# A minibinder against 2-iminobutanoate/2-iminopropanoate deaminase

The target was 2-iminobutanoate/2-iminopropanoate deaminase.

Target sequence: MKEIVQTPAAPAAIGPYSQAVTFGNLVVTSGQIPLTPAGDLVSGGITEQTEQVIANLRAVLAAAGTDLDRVVKTTVFLADMTEFAAMNAVYEAHFRAPYPARSTVQVARLPRDVRVEIEVLAERH

Starting binder sequence: GLKVKSKKEMEKYLEKAGKTIAKQVLEQIEIGLLDSEKFNFKAFKNYVKYDAEIKYGAEDIDEAILEKVAKKWWKKLKKKVKAFKKAQQ

Structure prediction before any mutation:
């Protein structure tokens, strides 16, 4: 049975979705975009936006009783693949070995025309 | 598909989005997941714009129409938030 993860420390789920759900030992997050918990889009480019996305992921995972060290898969959506290196530098600062499996793809368009969106699959503690 | 062809049609879709977003934002405030003191009109308007784009294929949204519709639903939302906070006393 799935259970809903909710926290005021991450952007509210405004729409027909949850910030994350748990199913057994697994936590699956919605794609996080660089909104603050107050719902404001972060100003700045790929570096600042990736930082906010990861902060949102941390908040959602903490609400689920887990953290980035328990992430097994990430999916990174980029508006522009030429920004991969800058995104990756932020990513590398936050994720530690052993690293999660990762997909990185360029998409035609992201919500709110942001530069980056990331979703994760994690194990609970 | 669902391309918007007139200003009247665009206003209709933006009205639907405004109503939906206002309801959903109120729900998040009521359950404590969104801070009504920090959530602002700019954020609200951006949610309305995005909802209309996704649901109705509203391209090249007229900013004057968006502003008008978003202000209407923002005012209604603020009134309901005030009523909710009063009932919490």
């Amino acid at each position: 049975m799935k259970e809903i993860v909710q926290t005021p420390a991450a952007p509210a789920a405004i729409g027909p979705y949850s910030q994350a759900v748990t199913f057994g030992n697994l936590v699956v997050t919605s794609g996080q975009i660089p909104l603050t918990p107050a719902g404001d889009l972060v100003s700045g480019g790929i570096t600042e936006q990736t930082e906010q996305v990861i902060a949102n992921l941390r908040a959602v995972l903490a609400a689920a009783g887990t953290d980035l060290d328990r992430v097994v898969k990430t999916t990174v959506f980029l508006a522009d693949m030429t920004e991969f290196a800058a995104m990756n530098a932020v990513y590398e600062a936050h994720f530690r070995a052993p690293y999660p499996a990762r997909s990185t793809v360029q998409v035609a368009r992201l919500p709110r025309d942001v530069r980056v969106e990331i979703e994760v699959l994690a194990e609970r503690h | 598909g669902l391309k918007v062809k007139s200003k009247k049609e665009m206003e209709k879709y933006l009205e639907k989005a405004g109503k939906t977003i206002a309801k959903q934002v109120l729900e998040q405030i009521e359950i404590g997941l969104l801070d009504s003191e920090k959530f602002n009109f700019k954020a609200f308007k951006n949610y309305v714009k995005y909802d209309a784009e996704i649901k109705y294929g509203a391209e090249d949204i007229d900013e004057a129409i968006l502003e008008k519709v978003a202000k209407k639903w923002w005012k209604k939302l603020k009134k309901k938030v005030k009523a909710f906070k009063k009932a919490q006393q």

Nothing here was measured experimentally; all structures and effects on binding were computed.

## Helix 2 and the loop before it

The first design carried Tyr47Phe in binder helix 2, where the tyrosine lay against target Ile14 and Arg112. The mutation was predicted to be unfavorable for binding, and the starting design remained the running best. The variant could not be placed reliably on the target. Because phenylalanine keeps the ring and lacks only the hydroxyl, that polar group probably mattered.

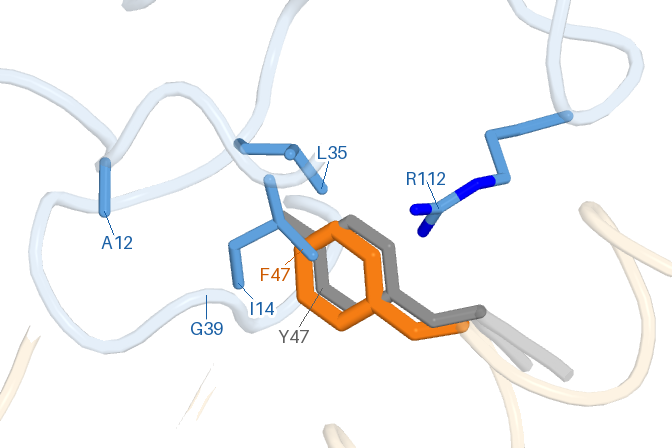
Binder mutation Tyr47Phe, with the old side chain in gray, the new one in orange, and target residues including Ile14 and Arg112 in blue. Each close-up shows one of several predicted models, with close polar atoms joined by dashes; some don't hold up in repeat predictions, and the text doesn't count them.

Leu33Tyr changed a binder loop residue that rested on target Gln6 and Thr7. When it was introduced, the complex was predicted to be far weaker, and leucine stayed. No dependable model of the complex emerged, but the large, rigid ring may have fitted poorly where leucine had sat.

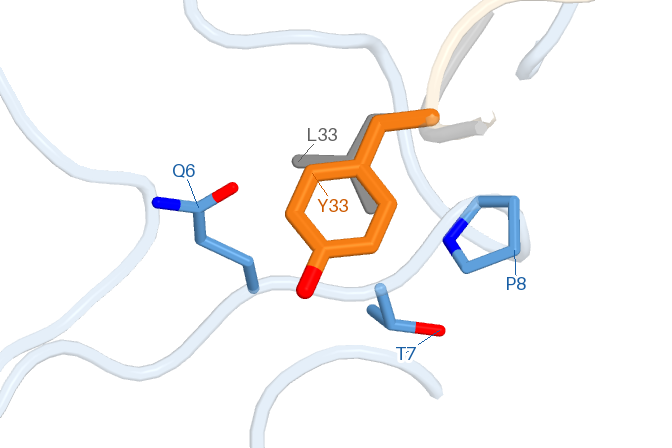
Binder mutation Leu33Tyr beside target Gln6, Thr7 and Pro8.

## Around the target's Arg109–Arg112 loop

Tyr50Trp replaced a helix 2 residue that leaned on target Pro111 and Arg112. Its computed effect was to improve binding, and this design became the running best. Trp50 kept the same partners, while binder Gln28 gained contact with target Ile14 and binder Asn40 lost its hydrogen bond to target Asp40. The broader indole probably covered the proline ring and the arginine side chain more fully.

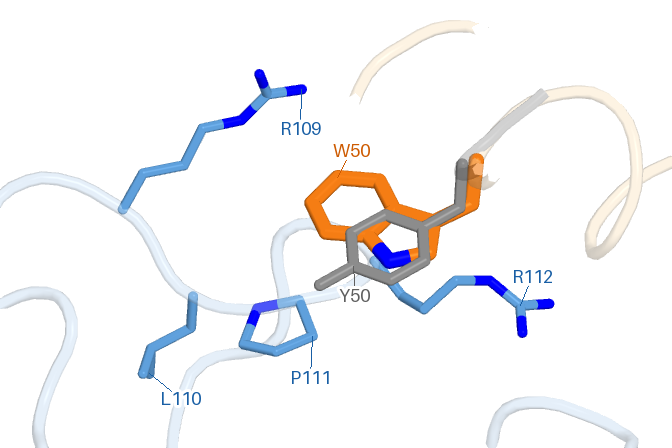
Binder mutation Tyr50Trp with target Arg109, Leu110, Pro111 and Arg112.

Asn46Asp altered a helix 2 residue that only grazed target Arg112. Predicted binding was better than that of the running best, and the mutation was carried forward with Trp50. Asp46 still hardly reached the arginine, but binder Asn40 regained its hydrogen bond and Trp50 now also met target Arg109. A negative charge plausibly suited this arginine-bearing loop even without close pairing.

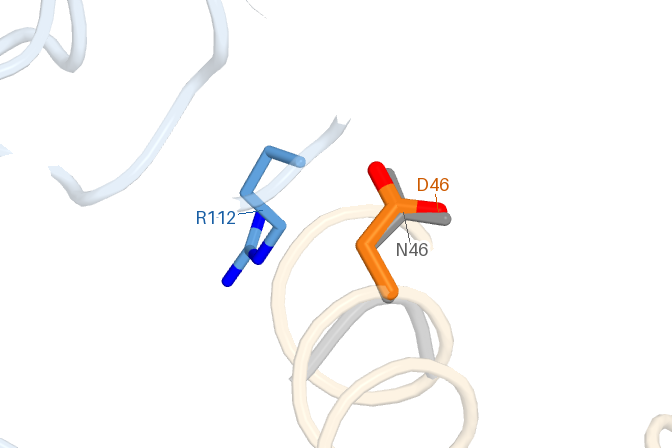
Binder mutation Asn46Asp near target Arg112.

Ala58Phe enlarged a residue in the binder loop after helix 2 that had no consistent contact with the target. Modelled recognition was about equal to that of the running best, and the mutation was not kept. The phenylalanine found no lasting partner either, so its added hydrophobic surface apparently had nothing on the target to cover.

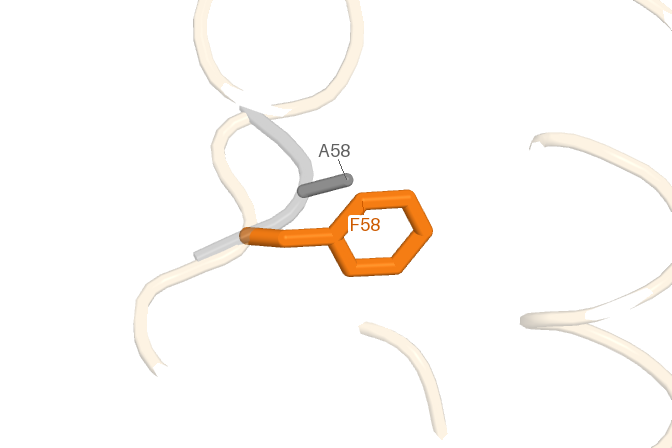
Binder mutation Ala58Phe, with no target residue close enough to be drawn.

Trp50Leu exchanged the helix 2 ring that spanned target Arg109, Pro111 and Arg112 for a branched aliphatic side chain. The prediction was strongly unfavorable, and Trp50 was retained. Leucine touched Pro111 and Arg112 but missed Arg109. Together with the tyrosine comparison, this suggested that the site rewarded a broad aromatic face more than hydrophobicity alone.

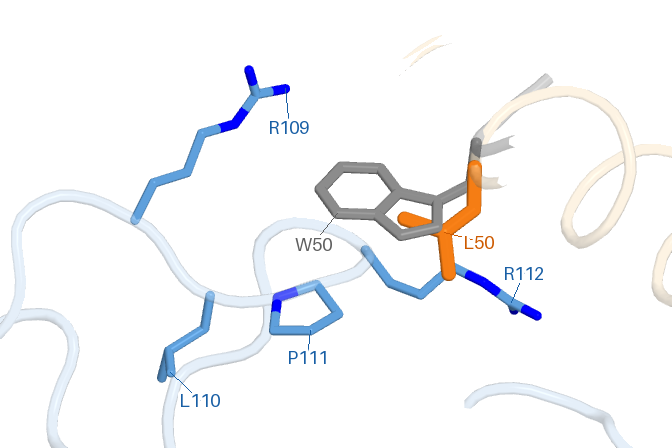
Binder mutation Trp50Leu with target Arg109, Leu110, Pro111 and Arg112.

Ile54Gln put an amide at a helix 2 position that made no persistent contact with the target. With this mutation the complex was expected to be much weaker, and the running best stood. The variant's placement was uncertain, and contacts did not explain the loss. Isoleucine may have supported the binder's own fold.

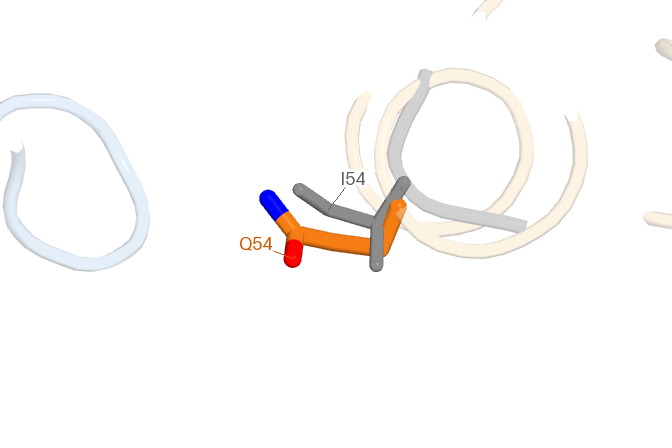
Binder mutation Ile54Gln laid onto the earlier design's pose, with no target residue near enough to be drawn.

## The connecting loop and the rim of the interface

Leu33Met placed a longer, unbranched side chain at the binder loop position that met target Gln6 and Thr7. Its predicted effect was to reduce binding relative to the running best, so it was dropped. Methionine kept both partners and also reached target Pro8. The wider reach brought no benefit, perhaps because a flexible chain fitted less snugly and cost more to hold still.

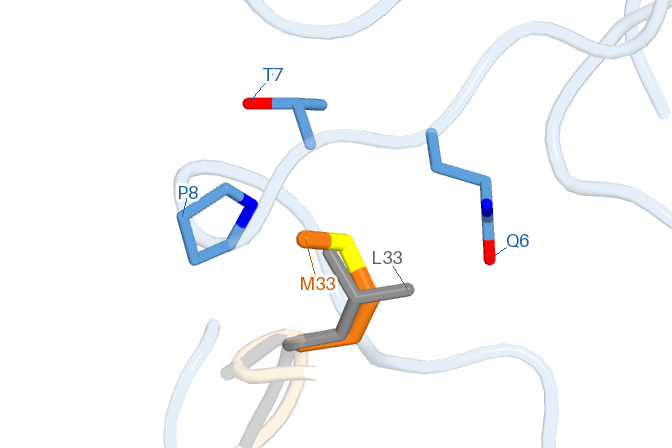
Binder mutation Leu33Met beside target Gln6, Thr7 and Pro8.

Asp46Glu lengthened the helix 2 acid that lay just within reach of target Arg112. Computed binding was on par with that of the running best, and Asp46 stayed. Glutamate formed a salt bridge with Arg112, yet gained nothing overall. The negative charge shared by both acids may have supplied the benefit, with direct pairing offset by the loss of water and side-chain freedom.

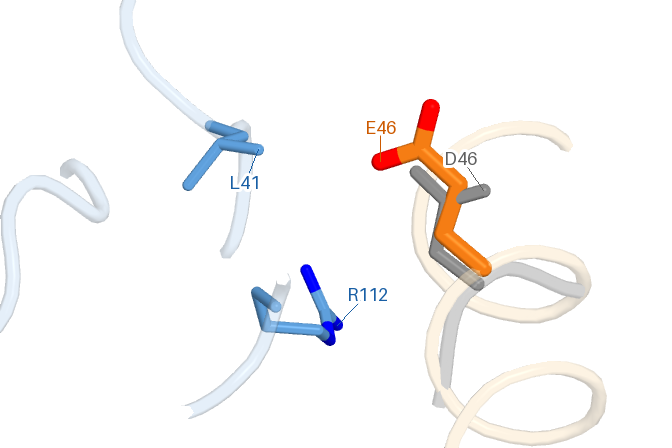
Binder mutation Asp46Glu with target Leu41 and Arg112.

Phe39Tyr added a hydroxyl to a binder loop residue that brushed target Ala38. Predicted recognition was far poorer than in the running best, and phenylalanine was kept. Tyr39 touched Ala38 just as lightly. Elsewhere, binder Gln24 replaced Gln28 against target Ile14, while binder Gln28 and Tyr47 formed hydrogen bonds to the backbone of target Ala13 and Ile14, respectively. These contacts did not account for the decline; the hydroxyl may have been poorly accommodated and shifted the packing around it.

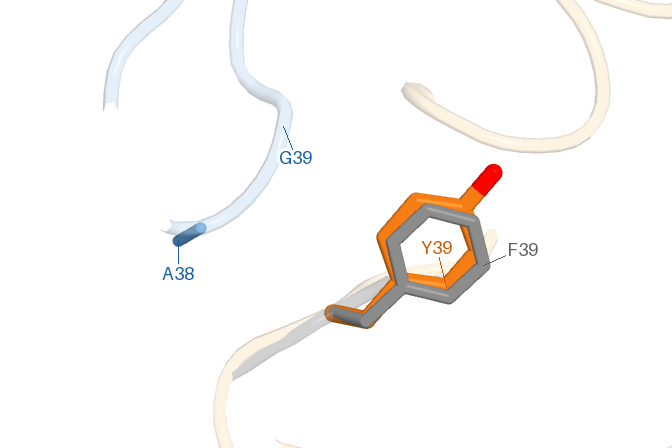
Binder mutation Phe39Tyr near target Ala38 and Gly39.

## Helix 1 and the turn beyond it

Gln28Leu removed the amide from a binder helix 1 residue that lay across target Ala12 and Ile14. The change was computed to be very unfavorable and was set aside. Leucine held Ile14 but lost Ala12, and binder Trp50 lost contact with target Arg109. Although both of its partners were nonpolar, glutamine's length and polar tip may have been a better match for this loop and its backbone.

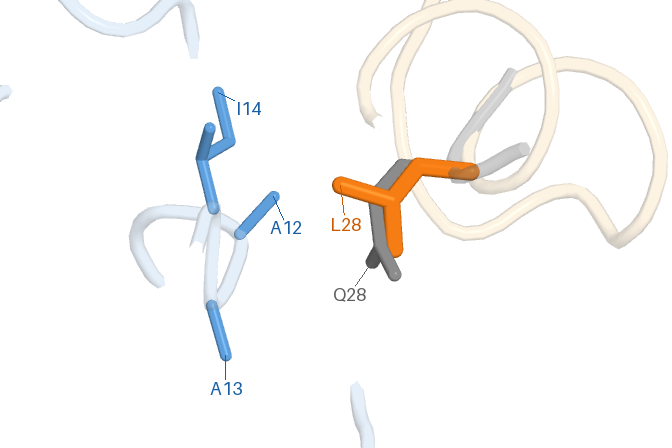
Binder mutation Gln28Leu with target Ala12, Ala13 and Ile14.

Gln28Phe put an aromatic ring in place of the same glutamine, beside target Ala12 and Ile14. When it was introduced, the modelled complex was far weaker, and Gln28 again remained. No reliable binding arrangement was found. The leucine and phenylalanine results together suggested that hydrophobic bulk could not substitute for a slender, polar side chain here.

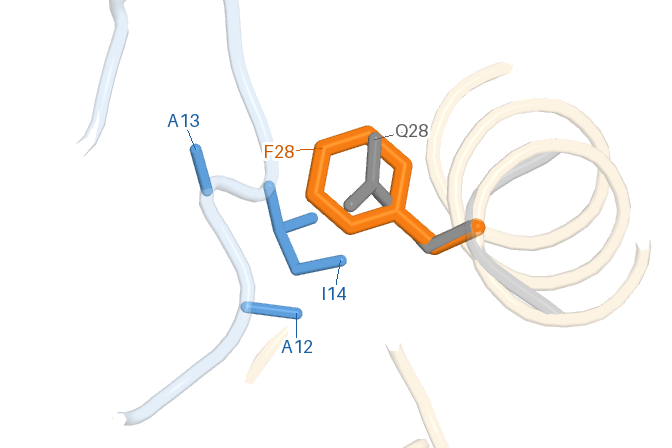
Binder mutation Gln28Phe laid onto the earlier design's pose, with target Ala12, Ala13 and Ile14.

Leu33Lys brought a positive charge to the binder loop position resting on target Gln6 and Thr7. Its expected effect was to reduce binding sharply, leaving the running best unchanged. Lysine touched the same residues, so the cost probably lay in its flexibility or in partly burying its charge. Like tyrosine and methionine, it pointed to a preference for leucine's compact, nonpolar shape.

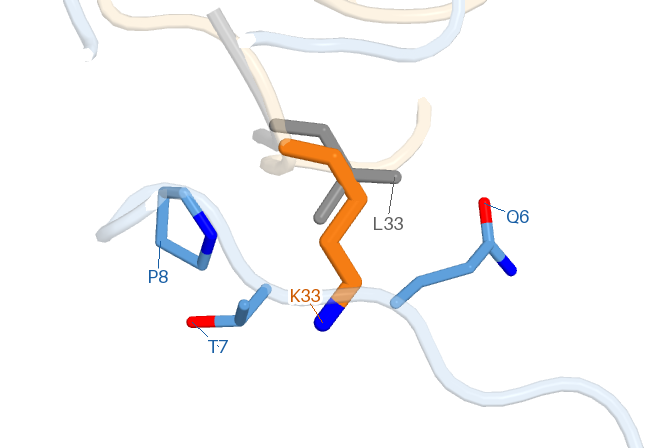
Binder mutation Leu33Lys beside target Gln6, Thr7 and Pro8.

Gly32Tyr added a large side chain just after binder helix 1, where glycine skimmed target Pro8. Predicted binding was much worse than that of the running best, and glycine stayed. The variant had no well-defined position on the target. Glycine permits backbone angles that other residues resist, and the turn leading to binder Leu33 may have needed them.

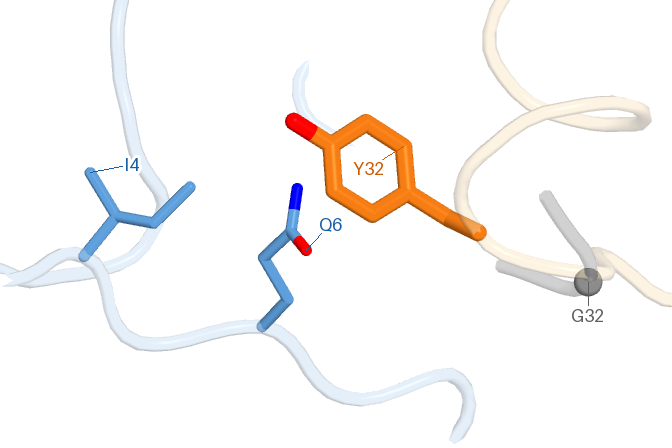
Binder mutation Gly32Tyr laid onto the earlier design's pose, with target Ile4 and Gln6.

Ile31Lys changed a residue at the end of binder helix 1 that made only glancing contact with target Gln6. Computed recognition improved over the running best, and this design took its place. Lysine's contact with Gln6 was equally slight, so the contacts offered no explanation. A charged, helix-friendly residue may have suited a presumably exposed position better than isoleucine did.

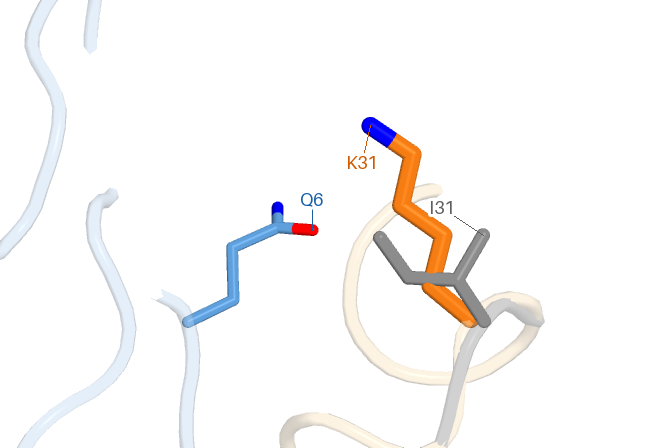
Binder mutation Ile31Lys near target Gln6.

Ile21Val shortened a binder helix 1 residue that just reached target Ile14. The mutation was predicted to be unfavorable and was not adopted. Valine made no sustained contact with the target, while binder Gln24 settled against Ile14. The missing carbon may have loosened packing at the edge of the interface or within the binder.

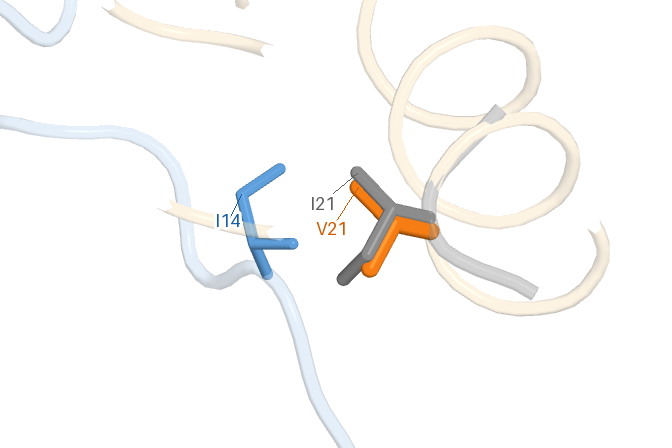
Binder mutation Ile21Val near target Ile14.

## The interface as a whole

The best design overall combined Ile31Lys, Asn46Asp and Tyr50Trp. It was predicted to bind far better than the starting design, and its interface was modelled with confidence.

Final binder sequence: GLKVKSKKEMEKYLEKAGKTIAKQVLEQIEKGLLDSEKFNFKAFKDYVKWDAEIKYGAEDIDEAILEKVAKKWWKKLKKKVKAFKKAQQ

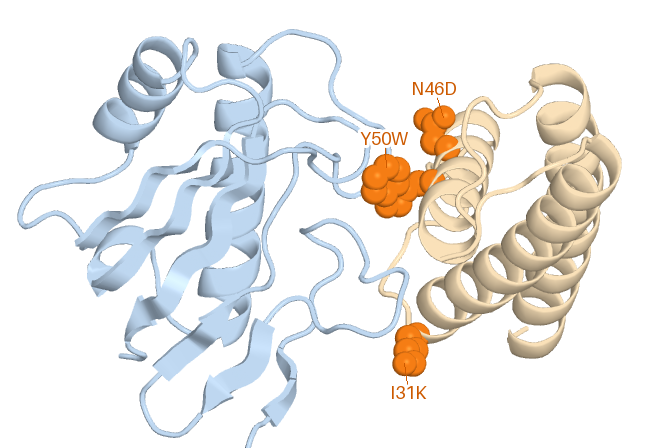
The whole final complex, with the target in pale blue, the binder in pale orange, and the side chains introduced by Ile31Lys, Asn46Asp and Tyr50Trp as orange spheres.

Against this site, built entirely of target loops, the predictions favored aromatic side chains on binder helix 2: Trp50 across target Arg109, Pro111 and Arg112, and Tyr47, with its hydroxyl, against target Ile14 and Arg112. They also favored an acid of either length at binder position 46, glutamine at 28 against target Ala12 and Ile14, leucine at 33 against target Gln6 and Thr7, and lysine over isoleucine at 31.

Other modelled contacts were never tested by mutation. Binder Leu34 rested on target Ala12, binder Asn40 hydrogen-bonded to target Asp40, and binder Glu53 formed a salt bridge with target Arg109, though it lay near the like charge of target Asp113.

In the binder, the predictions disfavored leucine at 50, hydrophobic replacements at 28, and aromatic, flexible or charged ones at 33. They also favored keeping Ile21, Gly32, Phe39 and Ile54, even though these residues touched the target lightly or not at all.